The target is a bacterial 8-oxo-dGTP diphosphatase, with the sequence: MLPIIVTAAILREGETVLITRRPLQSKHGGLWEFPGGKLDPNETPQEGLRRELREELGIDSEVGDIFEVVYFRYPQTPVLILAYECRHLDGVIQNIEVSEHRWVPVTELHRYDILPADAPIIARLQR

The starting nanobody, numbered sequentially along its chain, is: QVQLQESGGGLVQAGGSLRLSCAASGSTSSIITMGWYRQAPGKEREFVAGISRSGTTEYADSVKGRFTISRDNAKNTVYLQMNSLKPEDTAVYYCAVIDAGMPPGSVSGDDDFDYWGQGTQVTVSS

This is the structural model for those sequences.
């Protein structure tokens, strides 16, 4: 089975990174994640990630180099996560499709219930 | 591989109280969020309340101030204390959980919770 392709943004502010959480009534309720989502047809990963950041947080962003690629096997479907370095260009961060966002020191990420598939991203952030 | 067992439903007069319980069993170590939904006849299922593993709570506007959700992580059990009940609270109440080991909605395209109970009837008479 081919993996579903998902993008994720590494947005930094000093020693912190941005994580978000969906409302408790949603499928991911209570789990923290890096902003991003599934690619739509006919867009590059960079185009998709910029779109997701506008939709979820109301910001314009620059998508830079790949930070990490993660293959994760869920019971019914594998995912391929393309995590990119990103820079916030414009807009005030708003909770549009998320219930909360938080700038978290990379050394404190263990205090959050983050998606298990993001573990390699966290490990790389802490090197 | 989570089983959910609800209890505490029944018939109560308007203004009364009920406490619902839902115990999770099976592979429970990855349960993050527990919650309650309800479905009245002829209506769509609606969110009532949710509680994260860390204790963060959210409520539907229609129940705020009257219902309180809580959980006992050691027993893998979620509770819904329902006070000041109204006839419009009459519904089948379902327990539901989010499991960190299941694919997220951004992957599956499905926004439903991962596991659901069988439902328990709450009937509020006027």
């Amino acid at each position: 089975m081919l993996p579903i392709i998902v993008t994720a943004a590494i947005l930094r502010e000093g020693e912190t990174v941005l994580i978000t959480r969906r409302p408790l009534q949603s499928k991911h309720g209570g789990l923290w994640e890096f902003p991003g989502g599934k690619l739509d047809p006919n867009e590059t990963p960079q185009e998709g990630l910029r779109r997701e950041l506008r939709e979820e947080l109301g910001i314009d962003s620059e998508v830079g180099d790949i930070f990490e690629v993660v293959y994760f096997r869920y019971p019914q479907t594998p995912v391929l996560i393309l995590a990119y370095e990103c820079r916030h260009l414009d807009g005030v961060i708003q909770n549009i499709e998320v219930s909360e966002h938080r700038w978290v020191p990379v050394t404190e990420l263990h205090r959050y219930d983050i998606l298990p598939a993001d573990a390699p991203i966290i490990a790389r952030l802490q090197r | 591989q989570v089983q959910l067992q609800e209890s505490g439903g029944g018939l109560v007069q308007a203004g009364g109280s009920l406490r619902l319980s839902c115990a999770a069993s099976g592979s429970t170590s990855s349960i993050i969020t527990m919650g309650w939904y309800r479905q009245a006849p002829g209506k769509e299922r609606e969110f009532v309340a949710g509680i994260s593993r860390s204790g963060t709570t959210e409520y539907a506007d229609s129940v705020k101030g009257r219902f309180t959700i809580s959980r006992d992580n050691a027993k893998n059990t979620v509770y819904l204390q329902m006070n000041s009940l109204k006839p419009e609270d009459t519904a089948v109440y379902y327990c539901a959980v989010i499991d960190a080991g299941m694919p997220p909605g951004s992957v599956s395209g499905d926004d439903d919770f991962d596991y659901w109970g069988q439902g328990t009837q709450v009937t509020v008479s006027s």

All structures and binding effects described here are computational predictions, and none is measured by experiment.

The first round introduces Thr56→Asn/Pro104→Gly into the nanobody. Thr56, in CDR2, only grazes target Arg21 and Leu24, whereas Pro104, in CDR3, rests against target His28 and Tyr74. Predicted affinity falls, and the starting design remains the reference, the design against which the next variant is compared. No reliable pose emerges. Glycine may cost the loop both packing and rigidity, although the two substitutions cannot be separated here.

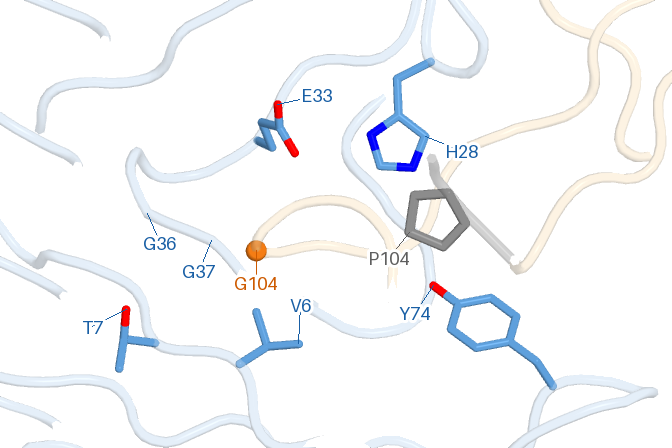
Pro104→Gly, laid onto the earlier pose near target His28 and Tyr74, with the old side chain gray, the new residue orange and target residues blue. Here and below, any dashes link polar atoms that lie close in one sampled model; the text goes by what most predictions agree on, which may be fewer bonds.

Round two makes Thr57→Met/Asp112→Asn, at positions that lightly touch target Leu24 and Lys27, respectively. The variant ranks better and becomes the reference. Both new side chains keep the same marginal contacts, and binder Glu58 loses its packing against target Pro23, so the contacts do not explain the gain.

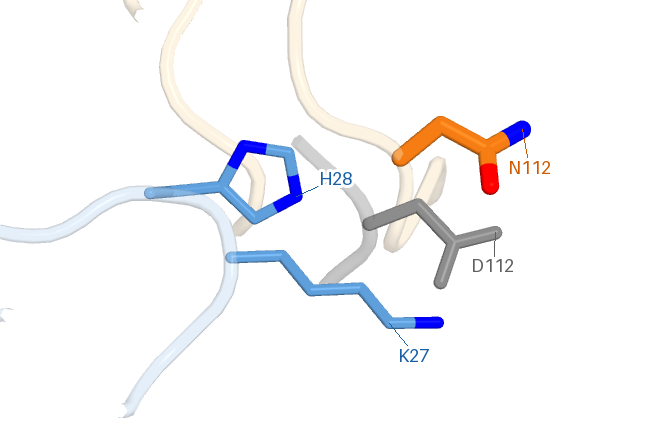
Asp112→Asn beside target Lys27 and His28.

Round three tests Ile51→Val, shortening a CDR2 side chain at the fringe of target Leu24. Computed binding is essentially unchanged, and the reference keeps isoleucine. Valine makes the same faint contact, which suggests that the extra carbon contributes little.

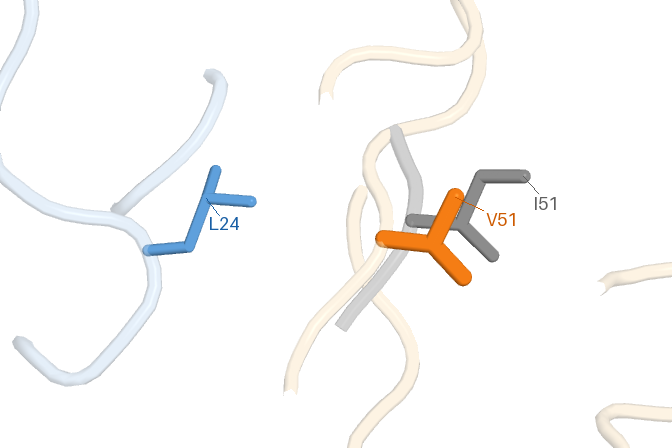
Ile51→Val near target Leu24.

In round four, Arg53→Gln replaces the CDR2 residue that forms a salt bridge with target Asp113. Predicted affinity falls sharply, and the substitution is discarded. The variant cannot be placed on the target with confidence. Glutamine can form hydrogen bonds but carries no charge, so loss of the ion pair is the likely cause.

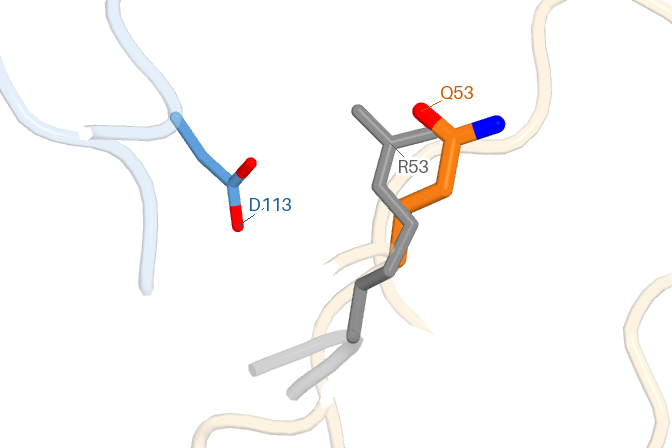
Arg53→Gln opposite target Asp113.

Round five combines Gly50→Pro/Ser54→Asn in CDR2, where Gly50 brushes target Leu24 and Ser54 brushes target Asp113. The pair is far inferior by the score and is not retained. With no dependable pose, any explanation is tentative: proline may distort the backbone or crowd a space that glycine leaves open, though asparagine could also contribute.

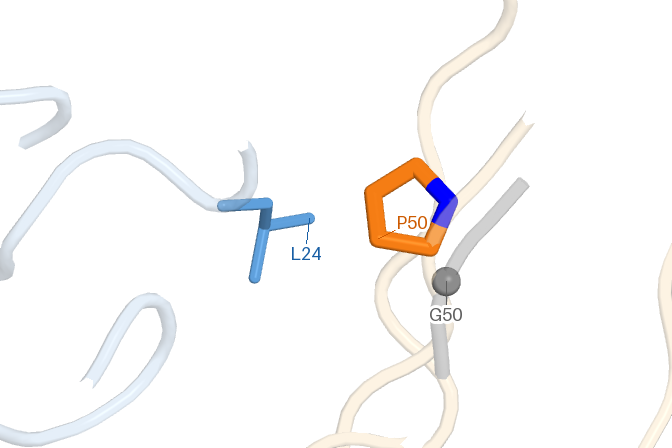
Gly50→Pro next to target Leu24.

Round six applies Glu58→Asp/Asn112→Asp. In the reference, Glu58 forms a salt bridge with target Arg21, lies against target Leu24 and hydrogen-bonds to its backbone, while Asn112 just reaches target Lys27. Computed binding goes down, so the reference stands. Asp58 keeps the packing but loses both polar interactions, and Asp112 retains the slight lysine contact. Aspartate is probably too short at position 58, although the reversal at position 112 may share the cost.

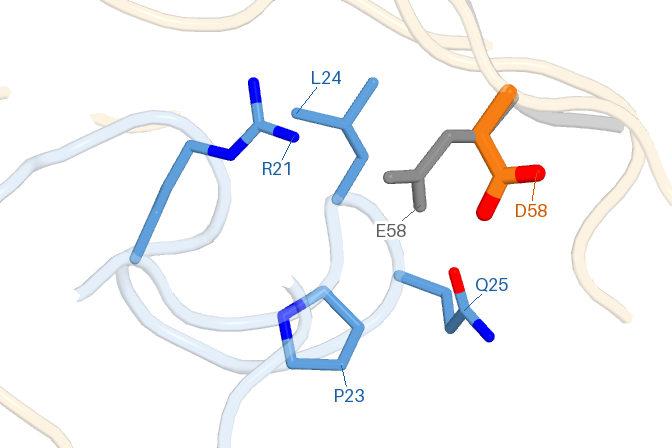
Glu58→Asp among target Arg21, Pro23, Leu24 and Gln25.

In round seven, Phe113→Tyr adds a hydroxyl to a CDR3 ring that only skims target Leu24 and Ser26. Predicted affinity rises, and this variant becomes the reference. Binder Tyr113 hydrogen-bonds to the backbone of target Leu24 and packs against Leu24 and Gln25. Binder Glu58 regains its contact with target Pro23, while binder Asn112 now bonds to the backbone of target Gln25 and meets target Ser26. The hydroxyl appears to anchor the ring on exposed backbone, helping nearby residues settle against the same target loop.

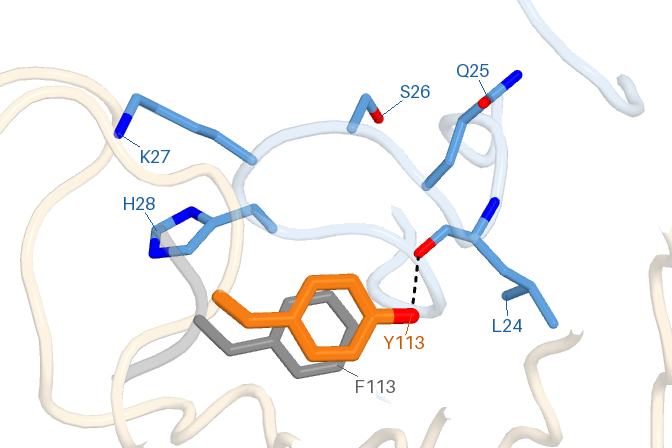
Phe113→Tyr alongside the target segment from Leu24 to His28.

Round eight introduces Pro103→Gly/Gly105→Asp in CDR3. Pro103 lies against target Tyr74, and Gly105 has a glancing contact with target Lys27. The variant is superior by the score, and both substitutions are carried forward. Gly103 only grazes target His28, Tyr74 and Pro75, Asp105 sits loosely by target Ile4, Lys27, Gln76 and Thr77, and framework Tyr37 loses its hydrogen bond to the backbone of target Gln25. These contacts do not account for the gain. A freer backbone or an acidic group near a lysine might help, but neither substitution is tested alone.

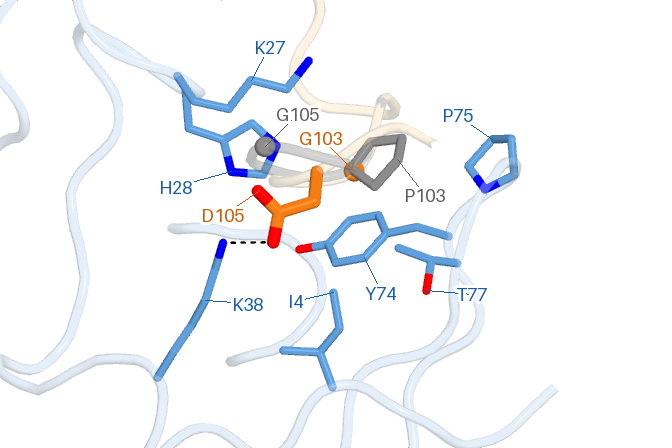
Pro103→Gly/Gly105→Asp with target residues including Lys27, His28, Lys38 and Tyr74.

Round nine tests Pro104→Val/Gly109→Lys. Pro104 is now seated against target His28, Tyr74 and Val79, while Gly109 has no persistent partner. The variant ranks far worse and is set aside. Val104 keeps only the histidine contact, and Lys109 finds no steady contact either. Lost hydrophobic packing is a plausible cause, although replacing Gly109 could also alter the shape of the loop.

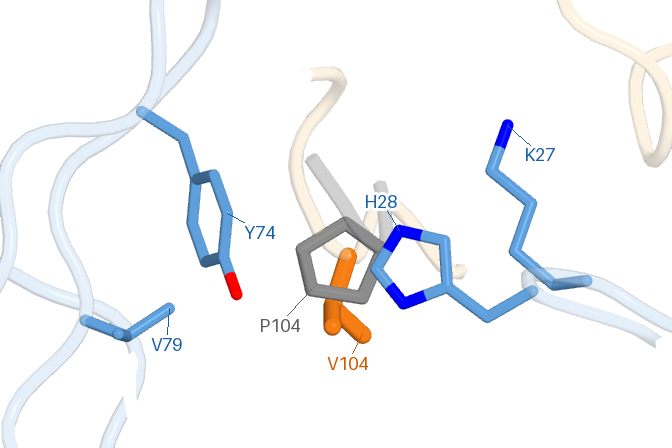
Pro104→Val near target Lys27, His28, Tyr74 and Val79.

Round ten makes Gly103→Phe/Asn112→Asp. Gly103 is at the margin of target His28, Tyr74 and Pro75, whereas Asn112 lies along target Gln25, Ser26 and Lys27 and hydrogen-bonds to the Gln25 backbone. Computed binding goes down steeply, leaving the reference in place. The bound arrangement is uncertain. The loop may not accommodate a large ring at position 103, and aspartate lacks the side-chain hydrogen-bond donor of asparagine, so either substitution could be responsible.

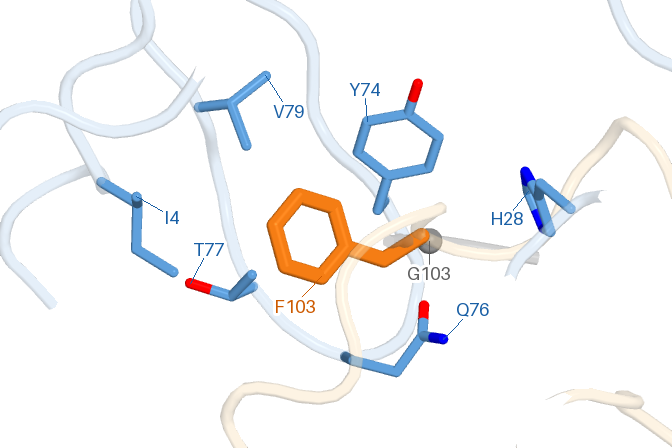
Gly103→Phe with target Ile4, His28, Tyr74, Gln76, Thr77 and Val79.

In round eleven, Gly103→Tyr alone replaces the same glycine, with its faint contacts to target His28, Tyr74 and Pro75. Predicted affinity falls by a wide margin, and glycine stays. Yet Tyr103 packs against target Ile4, Tyr74, Gln76, Thr77 and Val79 and forms a backbone hydrogen bond to Gln76, which binder Met102 now also touches. Added contact therefore does not guarantee a better prediction. This position may need a small residue, or a backbone conformation that glycine adopts most easily, which would also fit the proline and phenylalanine results.

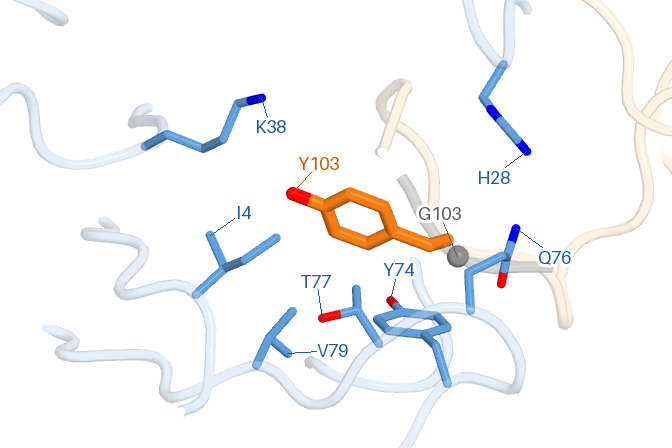
Gly103→Tyr among target residues including Ile4, Tyr74, Gln76, Thr77 and Val79.

Round twelve applies Ile51→Glu/Ser52→Leu to two CDR2 residues that scarcely reach target Leu24. By the score the result is far inferior, and neither substitution is kept. No trustworthy pose is obtained. Position 51 usually faces the nanobody core, which could explain why valine is tolerated while a charge might not be; the bulk of Leu52 is another possible cause.

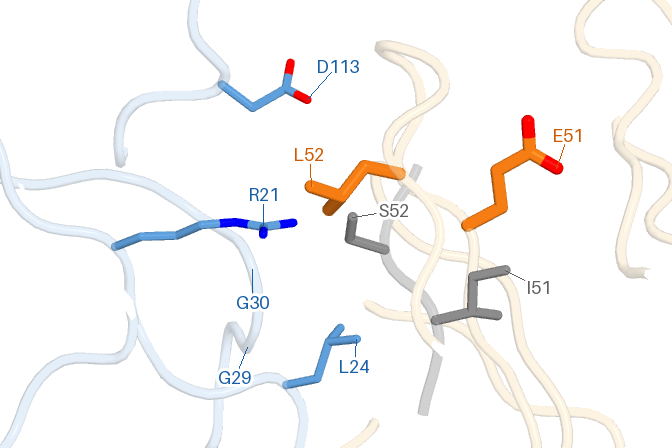
Ile51→Glu/Ser52→Leu near target Arg21, Leu24, Gly29, Gly30 and Asp113.

Round thirteen combines Thr33→Ser/Arg53→Asn. Thr33, in CDR1, contacts target Leu24 and hydrogen-bonds to the backbone of target Gly29, while Arg53 pairs with target Asp113. The variant ranks much worse, and the reference is unchanged. Although the pose is unresolved, the result resembles that of Arg53→Gln and again points to the missing positive charge. The separate effect of serine remains unknown.

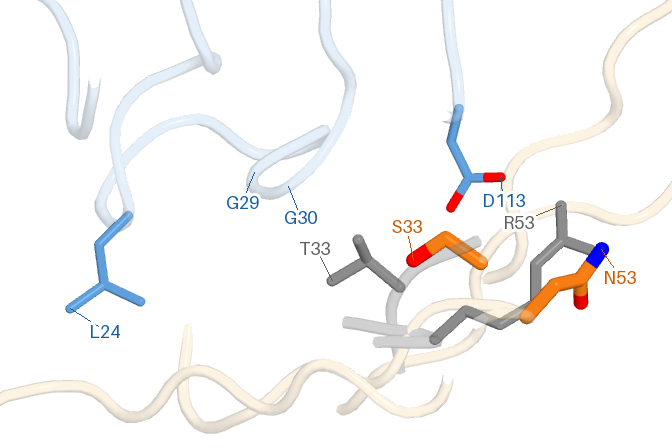
Thr33→Ser/Arg53→Asn with target Leu24, Gly29, Gly30 and Asp113.

Round fourteen tests Ile51→Val/Val107→Ser, where Ile51 lightly touches target Leu24 and Val107 now only skims target Gln76. Computed binding goes up, making this the reference. Val51 keeps its marginal contact, and Ser107 has no lasting contact with the target. Because Ile51→Val alone is neutral in an earlier background, serine is the likelier contributor. The contacts offer no explanation, but a polar side chain may suit a loop position that lies largely outside the interface.

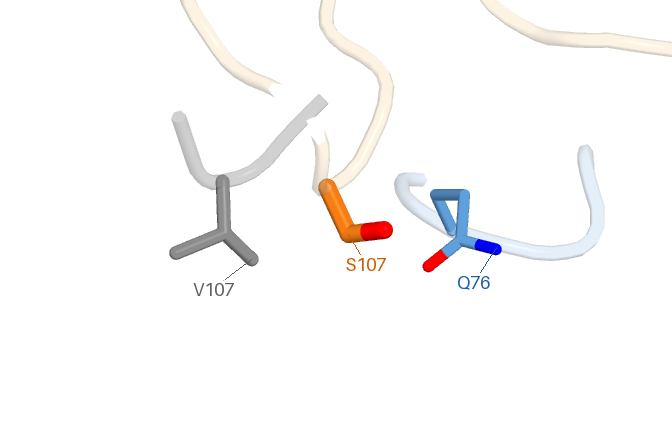
Val107→Ser near target Gln76.

Round fifteen introduces Pro104→Val/Asp105→Gly. Pro104 still rests on target His28, Tyr74 and Val79, and Asp105 loosely borders target Ile4, Lys38, Gln76 and Thr77. Predicted affinity falls, and the pair is dropped. Val104 merely brushes target Lys27, His28, Gln76 and Thr77, while Gly105 grazes Lys27 and Gln76. Every variant lacking Pro104 ranks worse, suggesting that its ring fits this partly aromatic patch, although each also carries a second substitution.

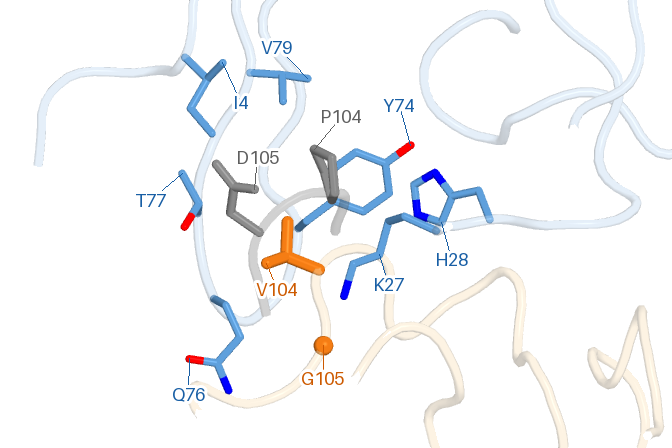
Pro104→Val/Asp105→Gly with target residues including Lys27, His28, Tyr74, Gln76 and Val79.

The best design overall is that of round fourteen, carrying Ile51→Val/Thr57→Met/Pro103→Gly/Gly105→Asp/Val107→Ser/Asp112→Asn/Phe113→Tyr. It ranks far better than the start, and its interface is predicted with confidence. Its sequence is: QVQLQESGGGLVQAGGSLRLSCAASGSTSSIITMGWYRQAPGKEREFVAGVSRSGTMEYADSVKGRFTISRDNAKNTVYLQMNSLKPEDTAVYYCAVIDAGMGPDSSSGDDNYDYWGQGTQVTVSS

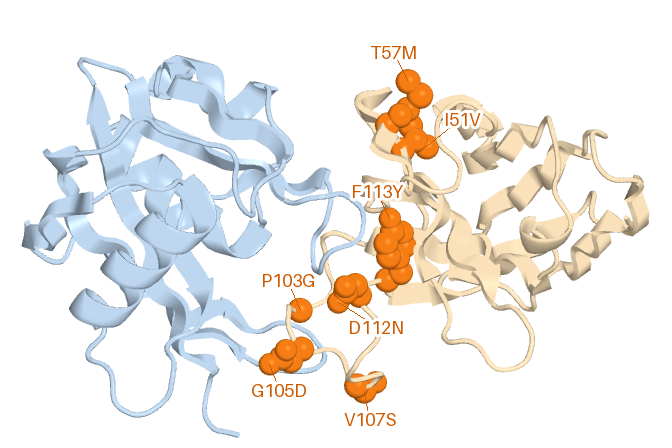
The final complex, with the target pale blue, the nanobody pale orange and side chains that differ from the start as orange spheres.

The predictions favor a binder that follows the target loop from Pro23 to Gly29 and hydrogen-bonds to its backbone. Binder Glu58 and Tyr113 do so at target Leu24, Asn112 at target Gln25, and Thr33 at target Gly29. The tyrosine hydroxyl has the most direct support, while paired substitutions suggest a long acidic side chain at position 58 and an amide at position 112. The backbones of binder Asp111 and Met102 add bonds to target Lys27 and His28, respectively. Beside this loop, binder Thr56 bonds to target Arg21, and a positively charged Arg53 is strongly favored opposite target Asp113.

Packing comes from binder Pro104 on target His28, Tyr74 and Val79, supported by binder Ile32, Phe47, Ile98 and Ala100, none of these four having been varied. The predictions also favor glycine at binder position 103, an aliphatic residue at 51 and, tentatively, serine at 107. They disfavor neutralizing Arg53, replacing Pro104 and placing an aromatic ring at 103, even one that adds contacts. Paired substitutions likewise caution against proline, charge or added bulk at binder positions 50, 51 and 52, respectively, where little contact with the target does not imply freedom to change.